# A minibinder against a TetR family regulator

The target was a TetR family transcriptional regulator from Campylobacterota.

Target sequence: MDKEKVSTKQRILESALKLFSTKGYKATTMRDIAAEVGVRQGAIYNHFKSKETILESLIADLTDSALVHLFDKDLDPKKGKQLLAKIATTFKLISFDPRNEALFRLMMQELFRNEKVRELYHEHFYQQNVKRLSTYLFQMMQEELIRSSDPLLLANEFFAPLFFYQMQVVLLKLDGKSTSAAVTMFEKHVDLFWDSVKLSNHTPTLF

Starting binder sequence: MTLDEILEAAKGNQQLVEITLAYMSAVRNLNRMAAEAAGSGPEDAESLLEDMREIVAYFKPKIEKYLAEL

Computed backbone of the complex, before any changes:
């Protein structure tokens, strides 16, 4: 296994995430990050101009690793419910990923005081994901898998509960509470959503 | 490592137990969907199993890495 594939830039990001999550974003300095990485402070500045650009890079990386991987593939809208189940399963698993939990918590802590974090939230979590799904839902309508309606509205109706469950998982884990009820809600949401939009089944031809 | 071996290794770390259980639940759900599809569409069932394998291939190494860091 090639240990050298972890770049200095990535090491800085991981160390910063650790410090922001434990010490707090405001209290963490560039010197603290350099010490955690094991480099001189000047080496940090070769990659990032400020603590703020490190934060922005971490937030841009949020949740996108698994969903970007999923959406970079050529998804087939003809698969209907299967595509939605794949998206919801991916969302569920990133919700339980410790790195994604730390990134999500950091974002939520900074939203109300950092305009750039709010811009990244809107573009990365809302507009980009919702627009991508709305395109697939429109294609499902063209394939007559689901009833014709507003594809952007339906994409919002699919994603909003998944985001809520992600938030619930993070909150429960912070308080050391059971997440068992939340674990099943991601799949139950897919079943409920699909049943609400699917076209009536035709009687199958038996052979 | 199997999912059962991962769960056993994760004992004593509640966070890793919970991520492993969520992963096992996801695998069970995809297997359920594939079994439901098998009677009416064997290609649909195989497509669901391919999705399951892809998801496993992505997340299993991450869980194993977290275990190695204990």
């Amino acid at each position: 296994m090639d240990k050298e594939k972890v770049s200095t830039k990535q090491r800085i990001l991981e160390s910063a995430l650790k410090l922001f999550s434990t010490k707090g974003y405001k209290a963490t300095t560039m010197r603290d990050i350099a010490a955690e990485v094991g480099v001189r402070q000047g080496a940090i500045y070769n990659h990032f101009k400020s603590k703020e650009t490190i934060l922005e890079s971490l937030i841009a990386d949020l949740t996108d690793s698994a969903l970007v991987h999923l959406f970079d593939k050529d998804l087939d809208p003809k698969k209907g419910k299967q595509l939605l189940a794949k998206i919801a399963t991916t969302f569920k698993l990133i919700s339980f990923d410790p790195r994604n939990e730390a990134l999500f918590r950091l974002m939520m802590q900074e939203l109300f005081r950092n305009e750039k974090v709010r811009e990244l939230y809107h573009e990365h979590f809302y507009q980009q994901n919702v627009k991508r799904l709305s395109t697939y839902l429109f294609q499902m309508m063209q394939e007559e898998l689901i009833r014709s309606s507003d594809p952007l509205l339906l994409a919002n109706e699919f994603f909003a509960p998944l985001f809520f469950y992600q938030m619930q998982v993070v909150l429960l884990k912070l308080d050391g509470k059971s997440t068992s009820a939340a674990v099943t809600m991601f799949e139950k949401h897919v079943d409920l959503f699909w049943d609400s939009v699917k076209l009536s089944n035709h009687t199958p031809t038996l052979f | 490592m199997t999912l059962d071996e991962i769960l056993e290794a994760a004992k004593g770390n509640q966070q890793l137990v919970e991520i492993t259980l969520a992963y096992m639940s996801a695998v069970r759900n995809l297997n359920r969907m594939a079994a439901e599809a098998a009677g009416s569409g064997p290609e649909d069932a195989e497509s669901l199993l391919e999705d399951m394998r892809e998801i496993v291939a992505y997340f299993k190494p991450k869980i194993e890495k977290y275990l190695a860091e204990l």

Every structure and binding effect described here was predicted by computer rather than measured.

## The binder's third helix and the middle of its second

Ser47 to Leu together with Tyr66 to Arg in the binder was expected to lower affinity greatly. In the parent, meaning the best design so far, Ser47 hydrogen bonded to target Lys79 and Gln82, while Tyr66 hydrogen bonded to target Asp97 and rested against Pro98. Leucine has no hydroxyl and arginine no aromatic ring, so both ends of the helix may have lost their grip. The variant could not be placed reliably on the target, and neither substitution could be blamed alone. Both were dropped.

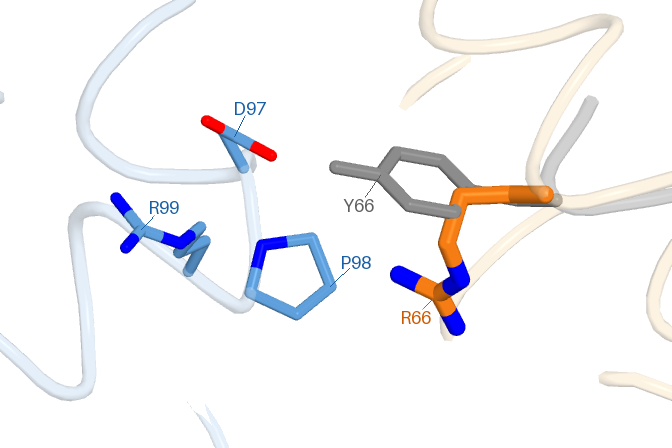
Binder Tyr66 to Arg near target Asp97, Pro98 and Arg99, with the old side chain gray, the new one orange and target residues blue. These views use one predicted model apiece and draw its polar contacts as dashes; a bond that most other predictions lack is treated as absent in the text.

Leu30 to Tyr on the binder sent predicted binding far above the parent's. Leu30, in the second helix, had made no consistent contact. The tyrosine lay against target Thr89 and hydrogen bonded to the backbone of Lys86, and binder Glu18 also gained contact with target Lys173. The longer side chain probably bridged a gap, offering a ring for packing and a hydroxyl at its tip. This variant became the parent.

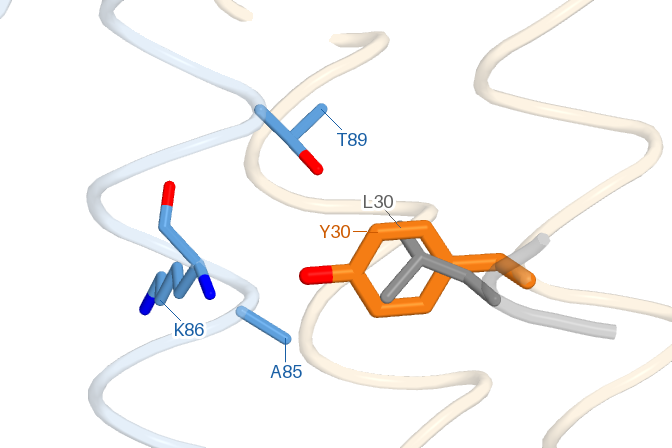
Binder Leu30 to Tyr near target Ala85, Lys86 and Thr89.

The computed verdict on binder Ser47 to Asp was reduced binding. The backbone hydrogen bond to target Gln82 survived, but the side-chain bonds to Lys79 and Gln82 disappeared. A carboxylate near a lysine might seem attractive, yet the site apparently preferred a small hydroxyl that can both donate and accept hydrogen bonds. A new salt bridge from binder Glu18 to target Lys173 did not compensate, and Ser47 stayed.

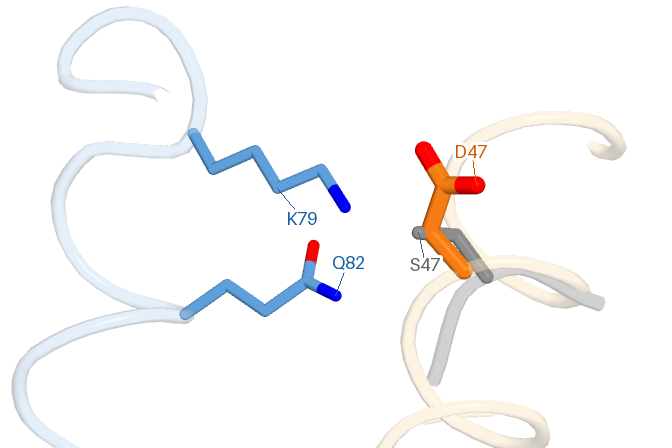
Binder Ser47 to Asp near target Lys79 and Gln82.

## Around target Phe96 and Gln82

Binder Ile19 to Tyr was modelled as a probable improvement. Isoleucine had touched target Phe96 and Asp97. Tyrosine kept both contacts, reached Pro98 and hydrogen bonded to Asp97, suggesting that a broad ring covered this patch better. Elsewhere, binder Ala26 met target Leu93, while binder Glu18 lost contact with target Lys173. Tyr19 was carried forward alongside Tyr30.

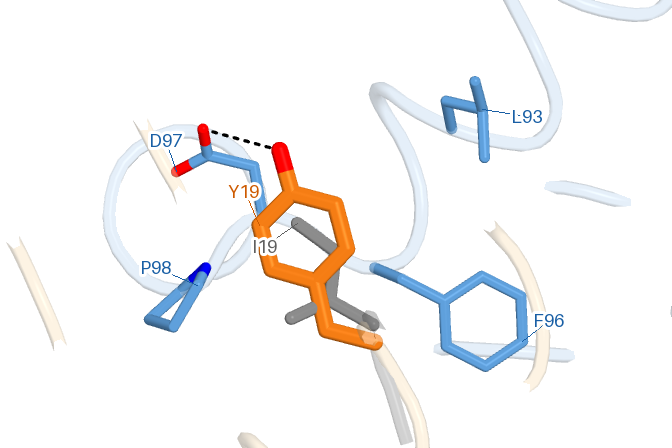
Binder Ile19 to Tyr near target Leu93, Phe96, Asp97 and Pro98.

Asp51 to Leu with Phe59 to Val in the binder was predicted to be a large setback. Both sat in the third helix. Asp51 had formed a hydrogen bond with target Gln82 and a salt bridge with Lys86, and Phe59 had nestled against target Thr90, Leu93 and Ile94. No trustworthy bound structure emerged. Losing the charge pair, shrinking the hydrophobic contact, or both could have been responsible, and the parent was retained.

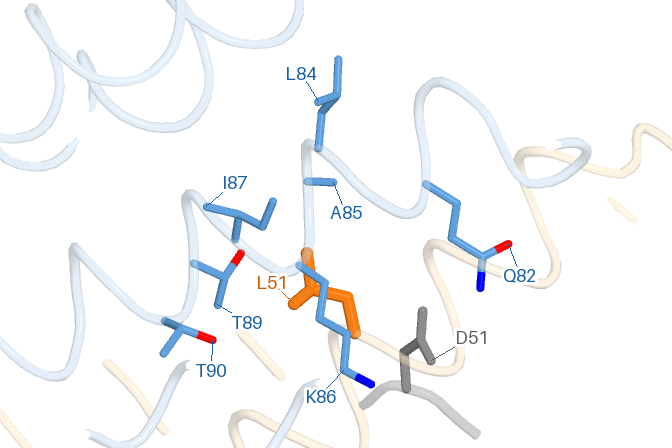
Binder Asp51 to Leu, overlaid on the parent's pose, near target Gln82, Ala85, Lys86 and Thr89.

Glu18 to Asp in the binder's second helix was expected to leave affinity intact. Both side chains leaned on target Phe96, so the extra reach of glutamate seemed unnecessary. The parent kept Glu18.

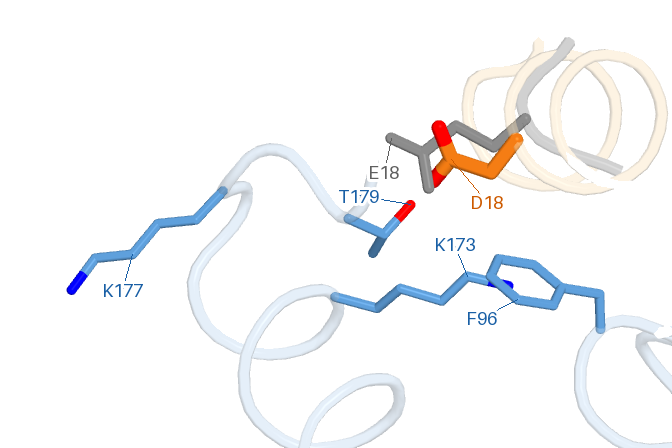
Binder Glu18 to Asp near target Phe96, Lys173, Lys177 and Thr179.

With Asp44 to Glu on the binder, predicted binding stayed flat. Asp44, early in the third helix, had no lasting partner, and glutamate only grazed target Gln82, as might be expected at the rim of an interface. Binder Glu54 gained packing against target Lys73 without evident benefit. The substitution was not kept.

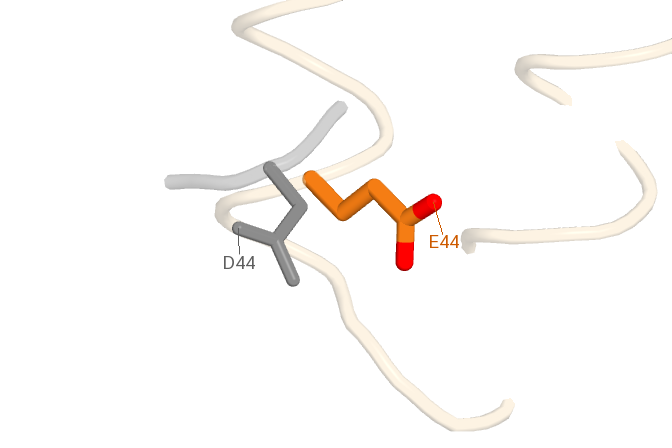
Binder Asp44 to Glu, with no target residue near enough to be drawn.

For binder Gln15 to Ile, the computed verdict was unchanged binding. Near the start of the second helix, glutamine had touched target Pro98 and hydrogen bonded to Glu101. Isoleucine kept only the proline contact, which suggested that the hydrogen bond contributed little. Gln15 remained.

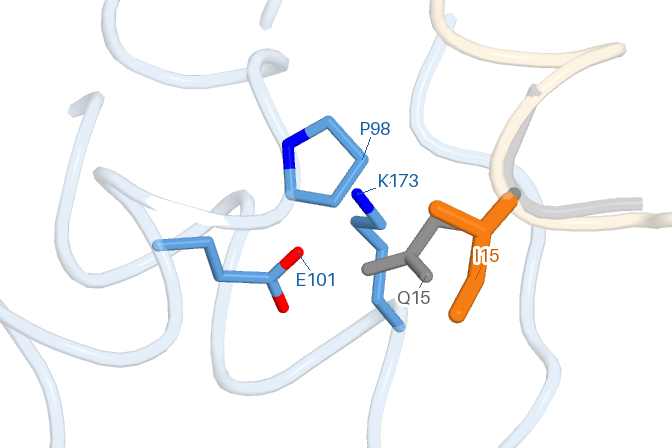
Binder Gln15 to Ile near target Pro98, Glu101 and Lys173.

Binder Gln15 to Ser was modelled as a probable wash. Serine exchanged both of glutamine's contacts for a hydrogen bond to target Lys173, and binder Tyr19 lost its bond to target Asp97. With three quite different side chains faring alike, position 15 appeared permissive. The parent was unchanged.

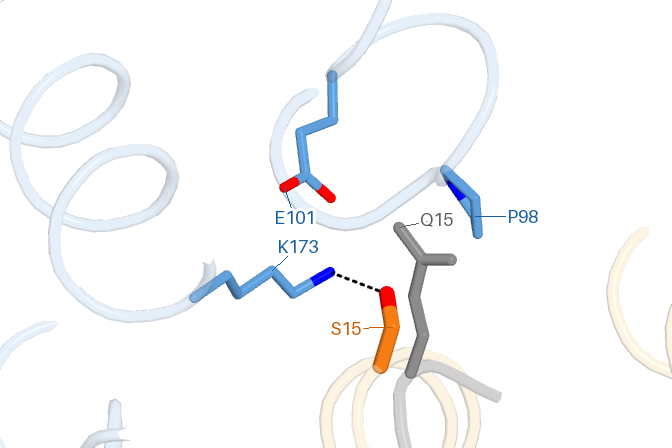
Binder Gln15 to Ser near target Pro98, Glu101 and Lys173.

Binder Leu48 to Gln was predicted to be a severe setback. Leucine, in the third helix, had pressed against target Gln82, and the variant had no dependable placement on the target. That contact alone hardly explained so large a loss. Leucine may also have steadied the binder's own helices in a way that a polar amide could not. Leu48 was retained.

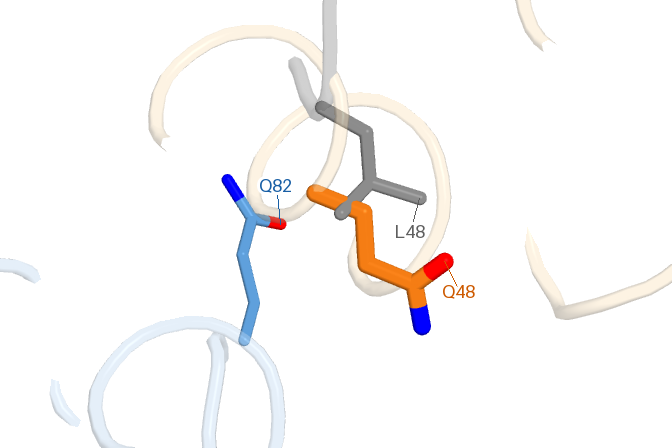
Binder Leu48 to Gln, overlaid on the parent's pose, near target Gln82.

## Around target Asp97

Tyr19 to Phe in the binder was expected to preserve affinity. Phenylalanine still covered target Phe96, Asp97 and Pro98 but could not hydrogen bond to Asp97. Because only the hydroxyl was removed, this implied that the earlier gain over isoleucine came mainly from the ring. Tyr19 stayed.

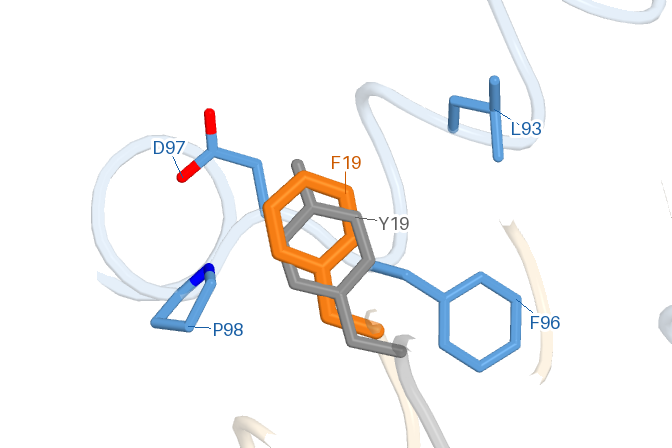
Binder Tyr19 to Phe near target Leu93, Phe96, Asp97 and Pro98.

Lys62 to Arg on the binder left predicted binding level with the parent's. Lysine, late in the third helix, had formed a salt bridge with Asp97 in a target loop, whereas arginine scarcely reached it. The bridge was probably worth little, as is common where water competes for charges. Arginine was not adopted.

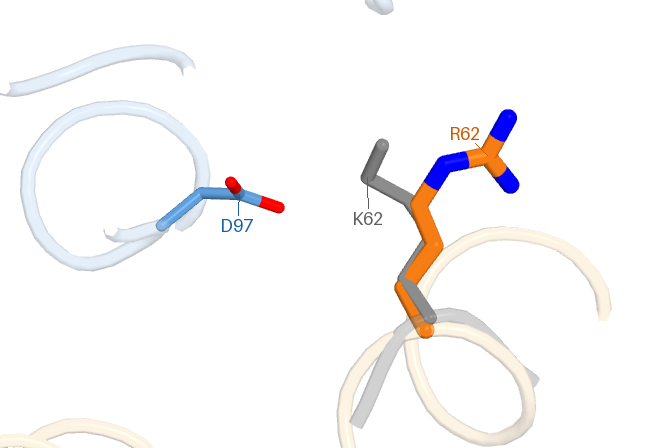
Binder Lys62 to Arg near target Asp97.

## Around target Leu93 and Glu187

The computed verdict on binder Tyr23 to Leu with Tyr58 to Gln was improved binding. Tyr23 had only brushed target Leu93, whereas leucine settled against it. Tyr58 had rested on target Ala66 and His69, and glutamine gave those up for a faint touch on Thr90.

Contacts also shifted elsewhere. Binder Ala22 gained a backbone hydrogen bond to target Lys92, binder Ser25 a hydrogen bond to target Glu187, and binder Arg32 a salt bridge with target Asp191. Binder Ala26 and Lys62 lost their respective contacts with target Leu93 and Asp97. Removing two bulky rings may have let the second helix seat better, but neither substitution could be credited alone. Both entered the parent.

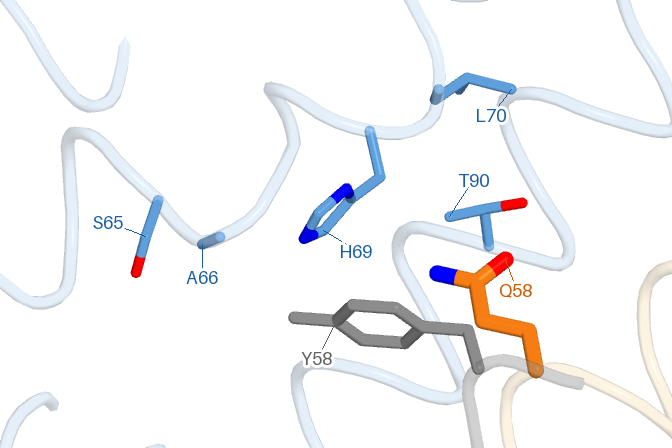
Binder Tyr58 to Gln near target Ala66, His69 and Thr90.

Binder Ile55 to Met came out as a probable wash in the predictions. From the middle of the third helix, methionine kept isoleucine's contact with target Thr89 and added Leu93. However, binder Tyr30 lost its hydrogen bond to the target Lys86 backbone, and binder Glu54 its salt bridge with target Lys73. Gains and losses may have cancelled, and Ile55 stayed.

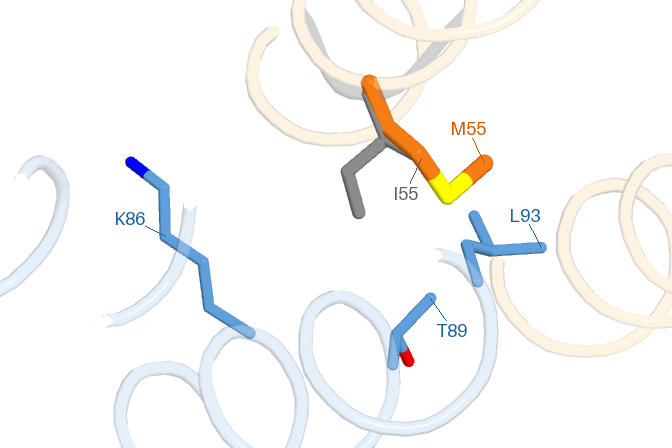
Binder Ile55 to Met near target Lys86, Thr89 and Leu93.

Binder Asn29 to Arg was predicted to make little difference. Both residues lay against target Glu187. Arginine formed a salt bridge with target Asp191, but binder Arg32 lost its own, so the bridge merely changed hands. Arg29 also approached the like charge of target Lys81, and binder Glu54 lost its bridge to target Lys73. The substitution was set aside.

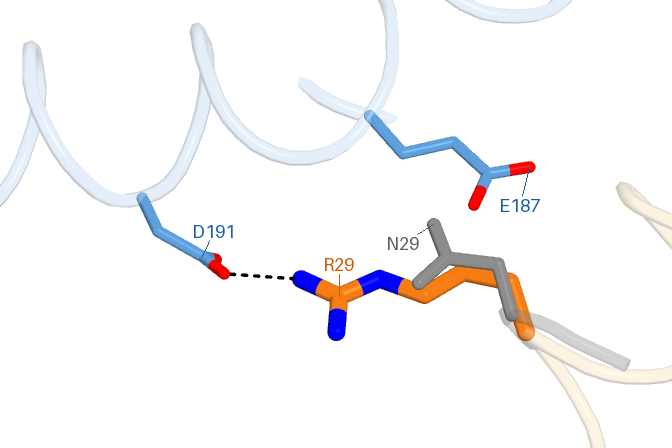
Binder Asn29 to Arg near target Glu187 and Asp191.

Leu23 to Ser in the binder was expected to leave affinity about the same. Serine made only glancing contact with target Leu93, and binder Glu54 again lost its bridge to target Lys73. Leucine's packing therefore seemed dispensable, and the earlier paired gain may have owed more to removing one or both tyrosines. Leu23 was kept.

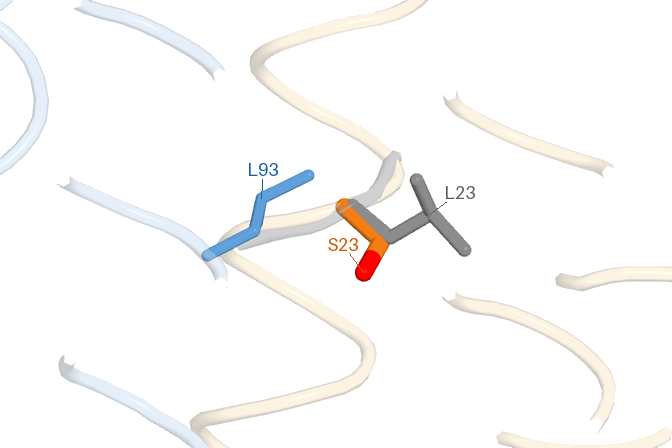
Binder Leu23 to Ser near target Leu93.

## The whole interface

The best design overall carried Ile19 to Tyr, Tyr23 to Leu, Leu30 to Tyr and Tyr58 to Gln. It was predicted to bind far better than the starting binder, and its interface was modelled with confidence.

Final binder sequence: MTLDEILEAAKGNQQLVEYTLALMSAVRNYNRMAAEAAGSGPEDAESLLEDMREIVAQFKPKIEKYLAEL

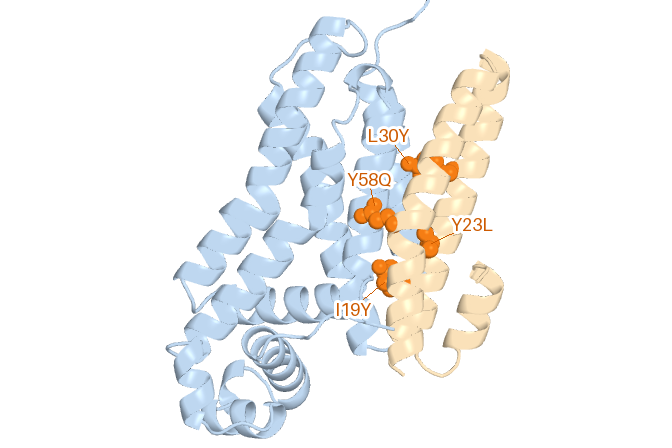
The final complex, with the target pale blue, the binder pale orange and side chains that differ from the start as orange spheres.

On the binder's second helix, the predictions favored tyrosine at position 30, reaching target Thr89 and the Lys86 backbone, and an aromatic ring at position 19, covering target Phe96 to Pro98. They also favored smaller side chains than tyrosine at positions 23 and 58, taken as a pair. On the third helix, they favored serine at 47 and hydrophobic leucine at 48, both facing target Gln82.

Aspartate at binder position 47 and glutamine at 48 were choices to avoid. Acidic Asp51 and aromatic Phe59 and Tyr66 also looked worth preserving, although they were changed only in double substitutions. Binder positions 15, 18, 29, 44, 55 and 62 tolerated the alternatives tried, and adding or removing a contact there brought no clear change in predicted binding.